A single tyrosine, flanked by an asparagine and an arginine, marks the binding site on the HPt domain-containing protein from Desulfosporosinus. Much of the remaining site consists of leucines and acidic residues on two helices and the loop between them.

Target sequence: MNFTCRYDLKGFSNELGLPLKDMADLFSELIKEIKGELLEARNVLETRNLESLKQINHNIKGISANYRILDLYEQSCQISNALKISCDNQTLQSLFDNLFLTFESAVQEIIAFFAHEGIDISQ

Starting minibinder, 92 residues: VSEEVHQAFTALVNEFRAEVHEADATIDKYGGSEEAKELLKESMRFLVELSFMAVNPDADPEMTEAEFVESFQSVLDEAKAAINKLQALLRQ

The predicted pose of the binder on its target:
Amino acid sequence: MNFTCRYDLKGFSNELGLPLKDMADLFSELIKEIKGELLEARNVLETRNLESLKQINHNIKGISANYRILDLYEQSCQISNALKISCDNQTLQSLFDNLFLTFESAVQEIIAFFAHEGIDISQ
Amino acid sequence: VSEEVHQAFTALVNEFRAEVHEADATIDKYGGSEEAKELLKESMRFLVELSFMAVNPDADPEMTEAEFVESFQSVLDEAKAAINKLQALLRQ
Repeated sequence: MNFTCRYDLKGFSNELGLPLKDMADLFSELIKEIKGELLEARNVLETRNLESLKQINHNIKGISANYRILDLYEQSCQISNALKISCDNQTLQSLFDNLFLTFESAVQEIIAFFAHEGIDISQ
Repeated sequence: VSEEVHQAFTALVNEFRAEVHEADATIDKYGGSEEAKELLKESMRFLVELSFMAVNPDADPEMTEAEFVESFQSVLDEAKAAINKLQALLRQ
């Protein structure tokens, strides 16, 4: 019975003063946007377009910070550092793979939270 | 950032939040056009961004206070444009 979510989404809802239904819409858009960025990163990694990877990671980092998805934000910071030192492609690929796994885990947490509140955001 | 900047930006976010809540309540009670609903969503996204900036003014250690102030004001200007247009639509 003891439901837990590692993100304080109810506290965030209270901070913004937005009802959970509006929060659900915002997080649904966030999920789609980050997924699109991660899929584009896979394509860009194959051609090692570092400028595109920097932009993709910058976008994910900003969105994660704004929506308080702190583990995703922290991994995006690790990727920012790796890009500054131009680490090899195998390392970048591993970091983006870990970011994608963290994202999938975060999505499940977020979906479960809203489902617990009676709101279906699975897409 | 200085305490004065932090307090000023917090107050501005609180004002914007109140405007978003009022528009949200109006659309919930009386309905709104698709344009009004889109402007409300846009305003909510700006609220998320402005709230983060106000709570975390030192999140980017490479950003000077002047750069942060300029960035915050730029986002706030866009947010106010969106909410002002929304408010005008709701008064029709």

Nothing here was tested at the bench; the structures and all changes in binding are a model's predictions.

Target residues are labelled as such below, and all others belong to the binder. On helix 1, R17 and H21 hydrogen-bond to the backbone of target E15 and G17, respectively. Helix 2 lays M44, L47, V48 and F52 against the site and pairs R45 with target E29, while loop residue E62 pairs with target K84. Each mutant is built on and compared with the reference, the best design so far, which is initially the starting sequence.

F52->L ranks far worse than the reference. The phenylalanine ring on helix 2 rests against target A65 and N66. The leucine mutant cannot be placed reliably on the target, so its contacts are unknown, but the result suggests that the ring helps seat the binder.

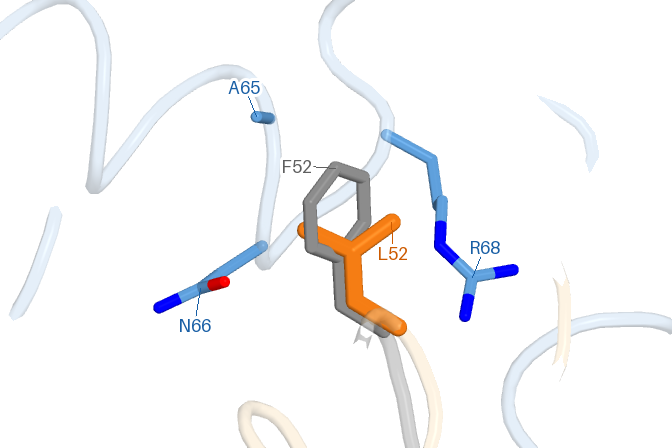
F52->L near target A65, N66 and R68, with the old side chain in gray, the new one in orange and target residues in blue. Throughout, dashed lines are the polar contacts of just the one model drawn; the text counts only contacts that most of the models share.

For R45->K/F52->I, predicted affinity is much lower. The lysine only grazes target L26, E29, E33 and Y67, losing the salt bridge to E29, and the isoleucine keeps target N66 but not A65. Either loss could account for the drop.

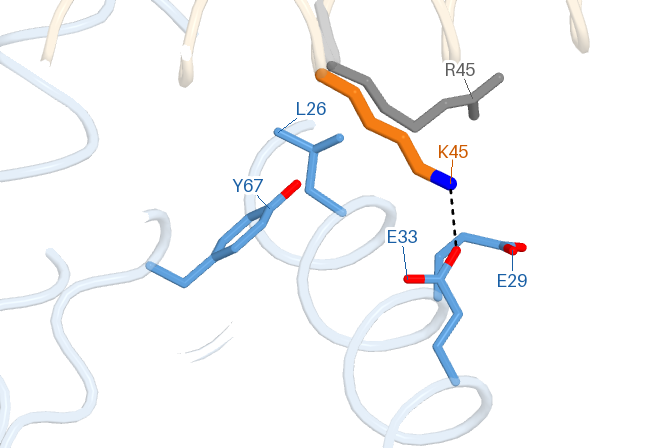
R45->K with target L26, E29, E33 and Y67.

K41->L leaves the ranking about the same. On helix 2, the lysine hardly reaches target E29, whereas leucine lies against target D25, L26 and E29. The wider contact brings no clear benefit here, and the reference stands.

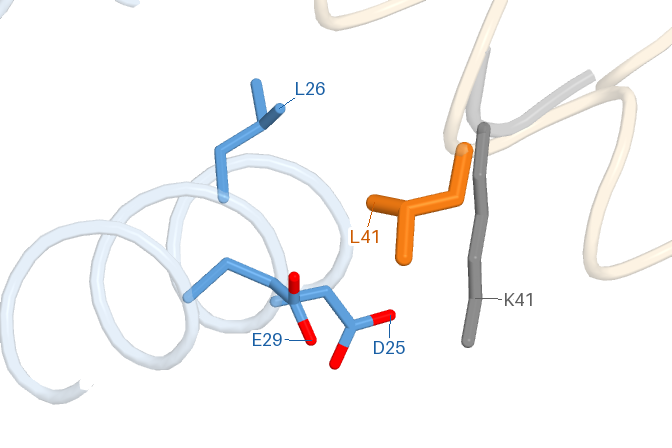
K41->L beside target D25, L26 and E29.

The helix 2 pair L47->M/E49->D ranks far worse. Position 47 shifts from target L16 to L18, and D49 forms a hydrogen bond to target N66, which the glutamate only brushed. R17 also loses its bond to the backbone of target E15. Disruption around target E15 and L16 may outweigh the new bond, though neither mutation is isolated.

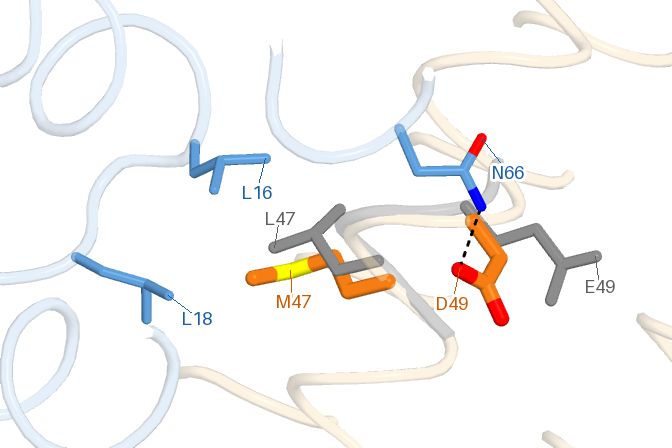
L47->M/E49->D with target L16, L18 and N66.

K41->N/M44->R lowers predicted affinity. N41 gains a hydrogen bond to target E29, and R44 retains methionine's packing against target L18, D22 and L26 while adding a salt bridge to D22. These contacts look favorable and do not explain the decline.

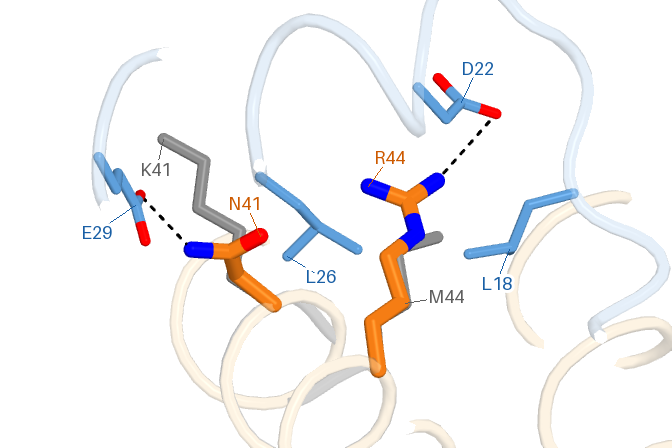
K41->N/M44->R facing target L18, D22, L26 and E29.

On its own, M44->R ranks worse. The arginine again pairs with target D22, but here it leaves target L18, and both R17 and L47 lose their packing against target L16. The charge pair apparently fails to compensate for the lost nonpolar contact.

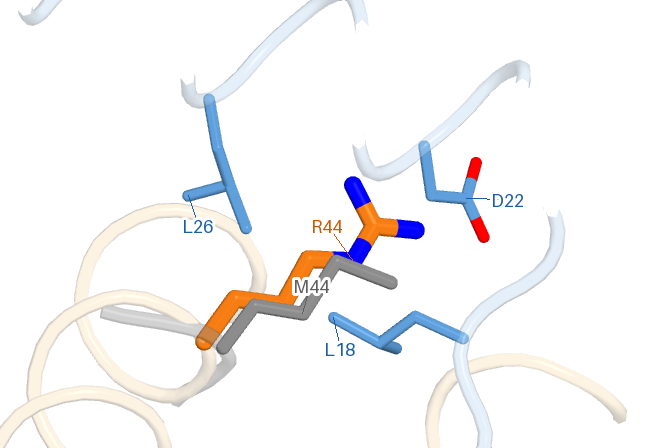
M44->R among target L18, D22 and L26.

With R45->A, predicted affinity is lower. Alanine has neither the length nor the charge to pair with target E29, and it only skims target L26 and Y67. This points to a useful role for the arginine's salt bridge.

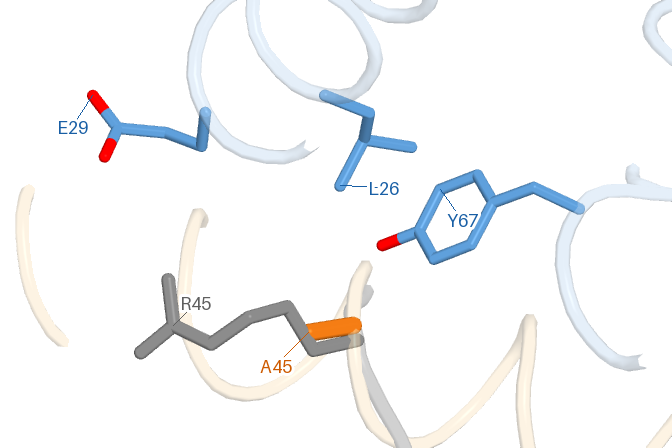
R45->A near target L26, E29 and Y67.

The K41->I mutant ranks worse. Like the lysine, isoleucine makes only marginal contact, here with target L26 and E29, and R45 switches its salt bridge from target E29 to E33. Branching close to the backbone may prevent the fit that leucine achieves and disturb R45, one helical turn away.

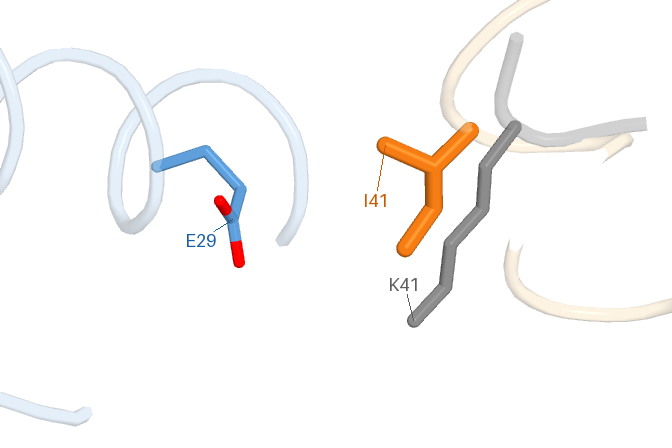
K41->I next to target E29.

E49->Q has little effect on predicted affinity. The neutral amide settles against target N66, which the glutamate scarcely meets, but the closer contact seems to count for little. The starting design remains the reference.

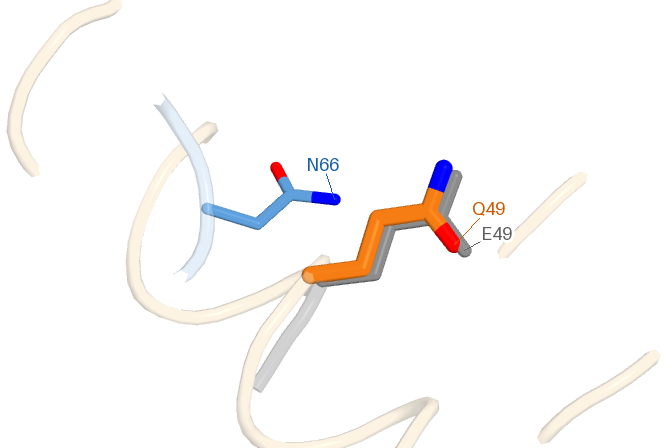
E49->Q beside target N66.

N56->F ranks better and becomes the reference. In the loop after helix 2, the asparagine has no lasting contact with the target, while phenylalanine packs against target R68. An aromatic face suits arginine's flat charged group and aliphatic stem. S51 also gains a hydrogen bond to target E15, so part of the benefit may be indirect.

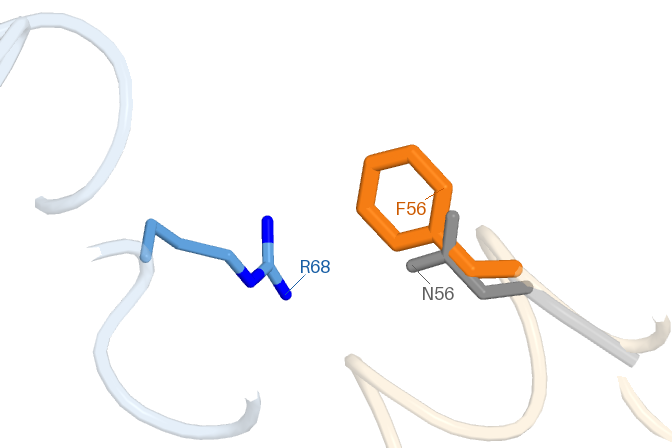
N56->F with target R68.

On this background, R17->K/K41->L gives higher predicted affinity, and both mutations are carried forward. K17 preserves the arginine's hydrogen bond to the backbone of target E15 and its contact with target L16. L41 covers target D25 and L26 as well as E29, the lysine's partner in this background, while E49 eases away from target N66. The broader packing is a plausible cause, but K41->L alone was neutral earlier and R17->K is not tried separately, so the credit stays with the pair.

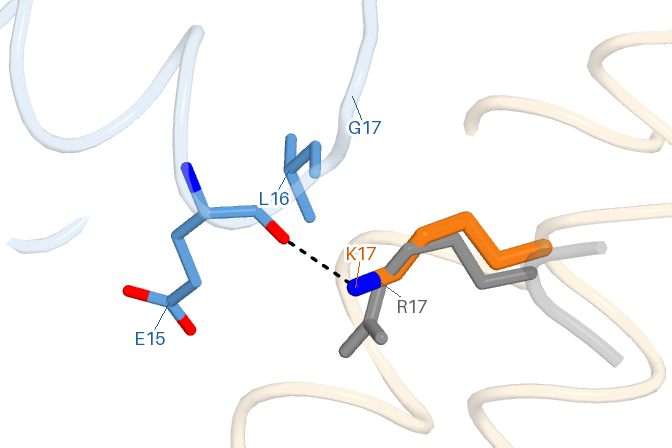
R17->K alongside target E15, L16 and G17.

F52->Y ranks about level with the new reference and is not kept. Tyrosine holds the contacts with target A65 and N66 and extends to target R68. Set against the leucine result, this suggests that the aromatic ring matters and the hydroxyl is merely tolerated.

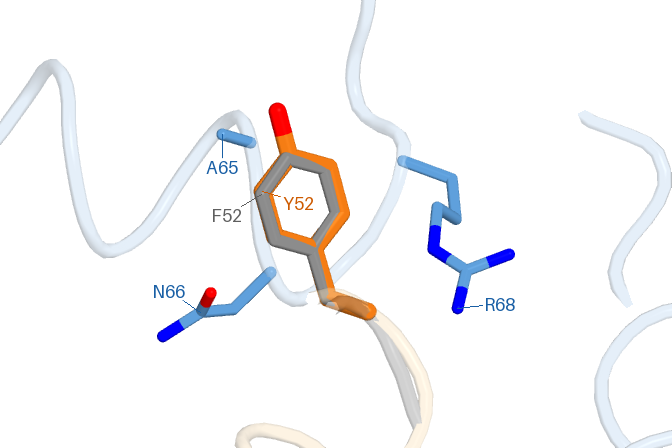
F52->Y against target A65, N66 and R68.

On helix 1, V20->R/D24->S lowers predicted affinity. R20 replaces a glancing contact with target L18 by a salt bridge to target D22. S24 removes the negative charge near that aspartate but makes no steady contact. Meanwhile L41 loses target L26 and V48 loses target F12, so poorer packing may outweigh the better-matched charges.

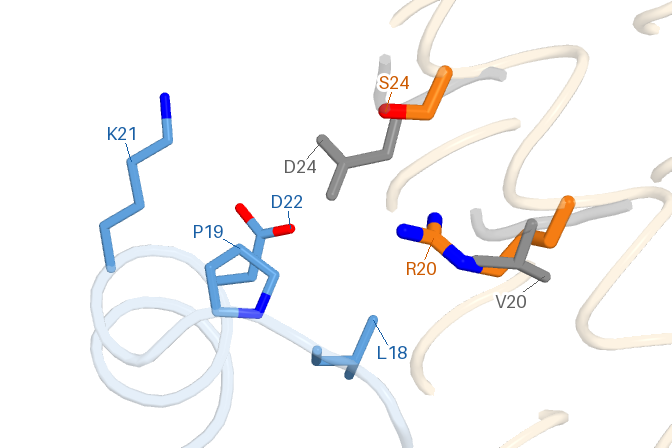
V20->R/D24->S near target L18, P19, K21 and D22.

M44->E makes no appreciable difference to the ranking, and methionine stays. Glutamate covers the same target residues, L18, D22 and L26, despite bringing a like charge close to D22. Together with the arginine result, this shows that simple charge matching is a poor guide at this position.

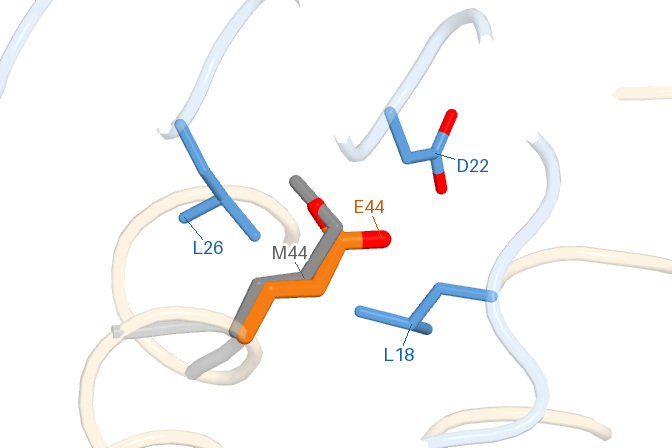
M44->E with target L18, D22 and L26.

The M44->K/R45->W mutant ranks worse. K44 pairs with target D22 and stays against target L18 and L26. W45 trades the salt bridge for packing against target E29, L30 and Y67. E49 gains contact with target N66, but L41 loses target L26 and L47 loses target L18. The missing bridge to target E29 is a possible cause, as with alanine, although the two mutations cannot be separated.

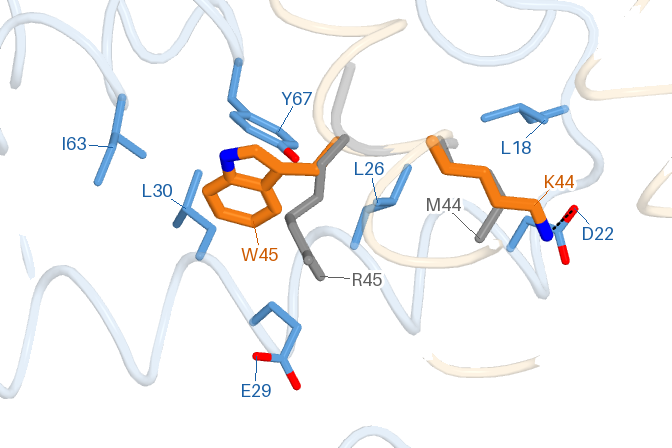
M44->K/R45->W among target L18, D22, L26, E29, L30 and Y67.

E49->Y/F52->L sharply lowers predicted affinity. Y49 moves into full contact with target N66, L52 still reaches target A65 and N66, and V48 gains target L16. However, F56 comes off target R68 and L47 off target L18. The ring at position 52 may help hold these neighbors in place, though Y49 could share responsibility.

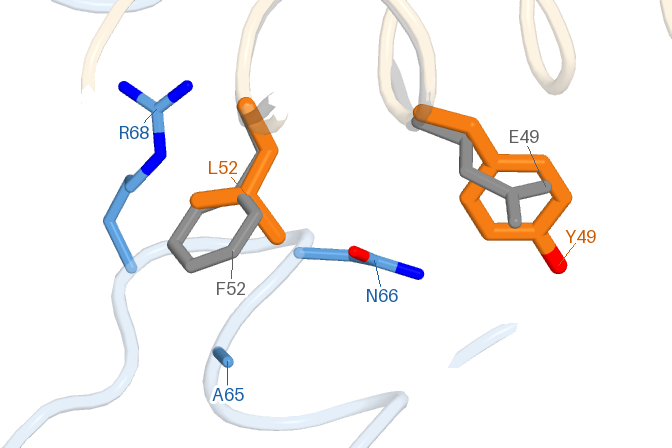
E49->Y/F52->L near target A65, N66 and R68.

K17->E/L41->W ranks far worse. E17 remains against target L16, but its backbone partner changes from target E15 to G17, consistent with swapping a hydrogen-bond donor for an acceptor. W41 meets target D25, L26 and E29 as leucine does. Elsewhere, R45 moves from target E29 to E33 and V48 loses target F12, while E49 gains target N66 and S51 bonds to target R68. Either the acid near an acidic surface or the bulky tryptophan could drive the decline.

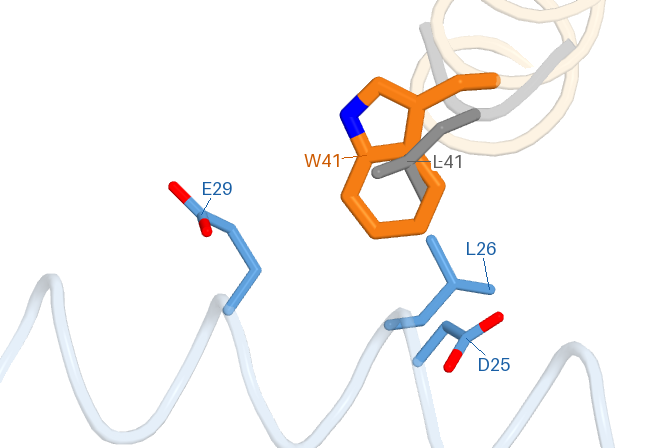
L41->W beside target D25, L26 and E29.

After D24->N, predicted affinity is essentially unchanged. The amide turns a like-charge approach to target D22 into a hydrogen bond, and E49 packs against target N66. The contacts do not explain why this brings no gain, and the reference keeps D24.

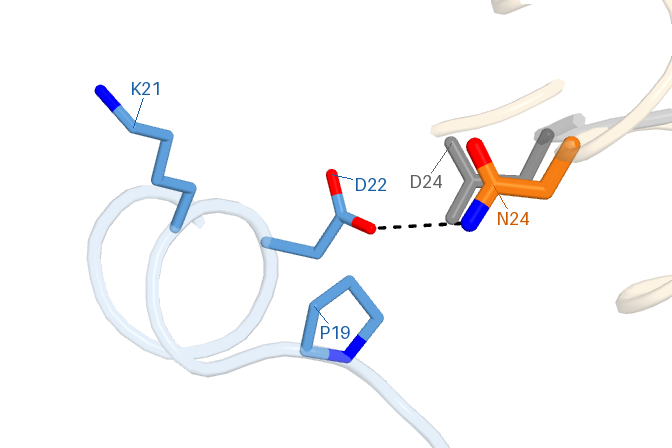
D24->N with target P19, K21 and D22.

The best design overall carries R17->K/K41->L/N56->F. It ranks far better than the start, and its interface is predicted with confidence.

Final sequence: VSEEVHQAFTALVNEFKAEVHEADATIDKYGGSEEAKELLLESMRFLVELSFMAVFPDADPEMTEAEFVESFQSVLDEAKAAINKLQALLRQ

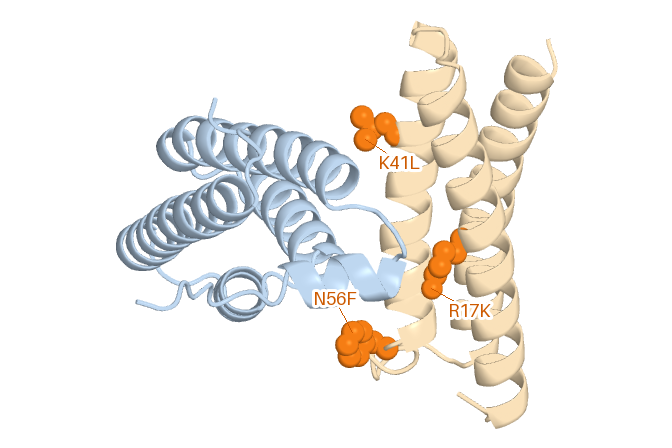
The whole final complex, with the target in pale blue, the binder in pale orange and the side chains changed by R17->K/K41->L/N56->F as orange spheres.

Against this target, the predictions favor a largely nonpolar face on helix 2. L41, M44, L47 and V48 together cover target F12, L16, L18, L26 and Y67. Position 52 calls for an aromatic ring, phenylalanine or tyrosine, against target A65 and N66, and phenylalanine at position 56 adds contact with target R68. The favored polar contacts are arginine at 45 paired with target E29, lysine or arginine at 17 bonded to the backbone of target E15, and S51 bonded to that same glutamate.

The predictions argue against leucine at 52, isoleucine at 41, arginine at 44 and alanine at 45. Isoleucine at 52, methionine at 47 and glutamate at 17 are also suspect, though seen only in double mutants. No mutant that adds a salt bridge or hydrogen bond to target D22 ranks better, so the modelled priority is to preserve the packing over the target's leucines, the two aromatic contacts and the bridge to target E29.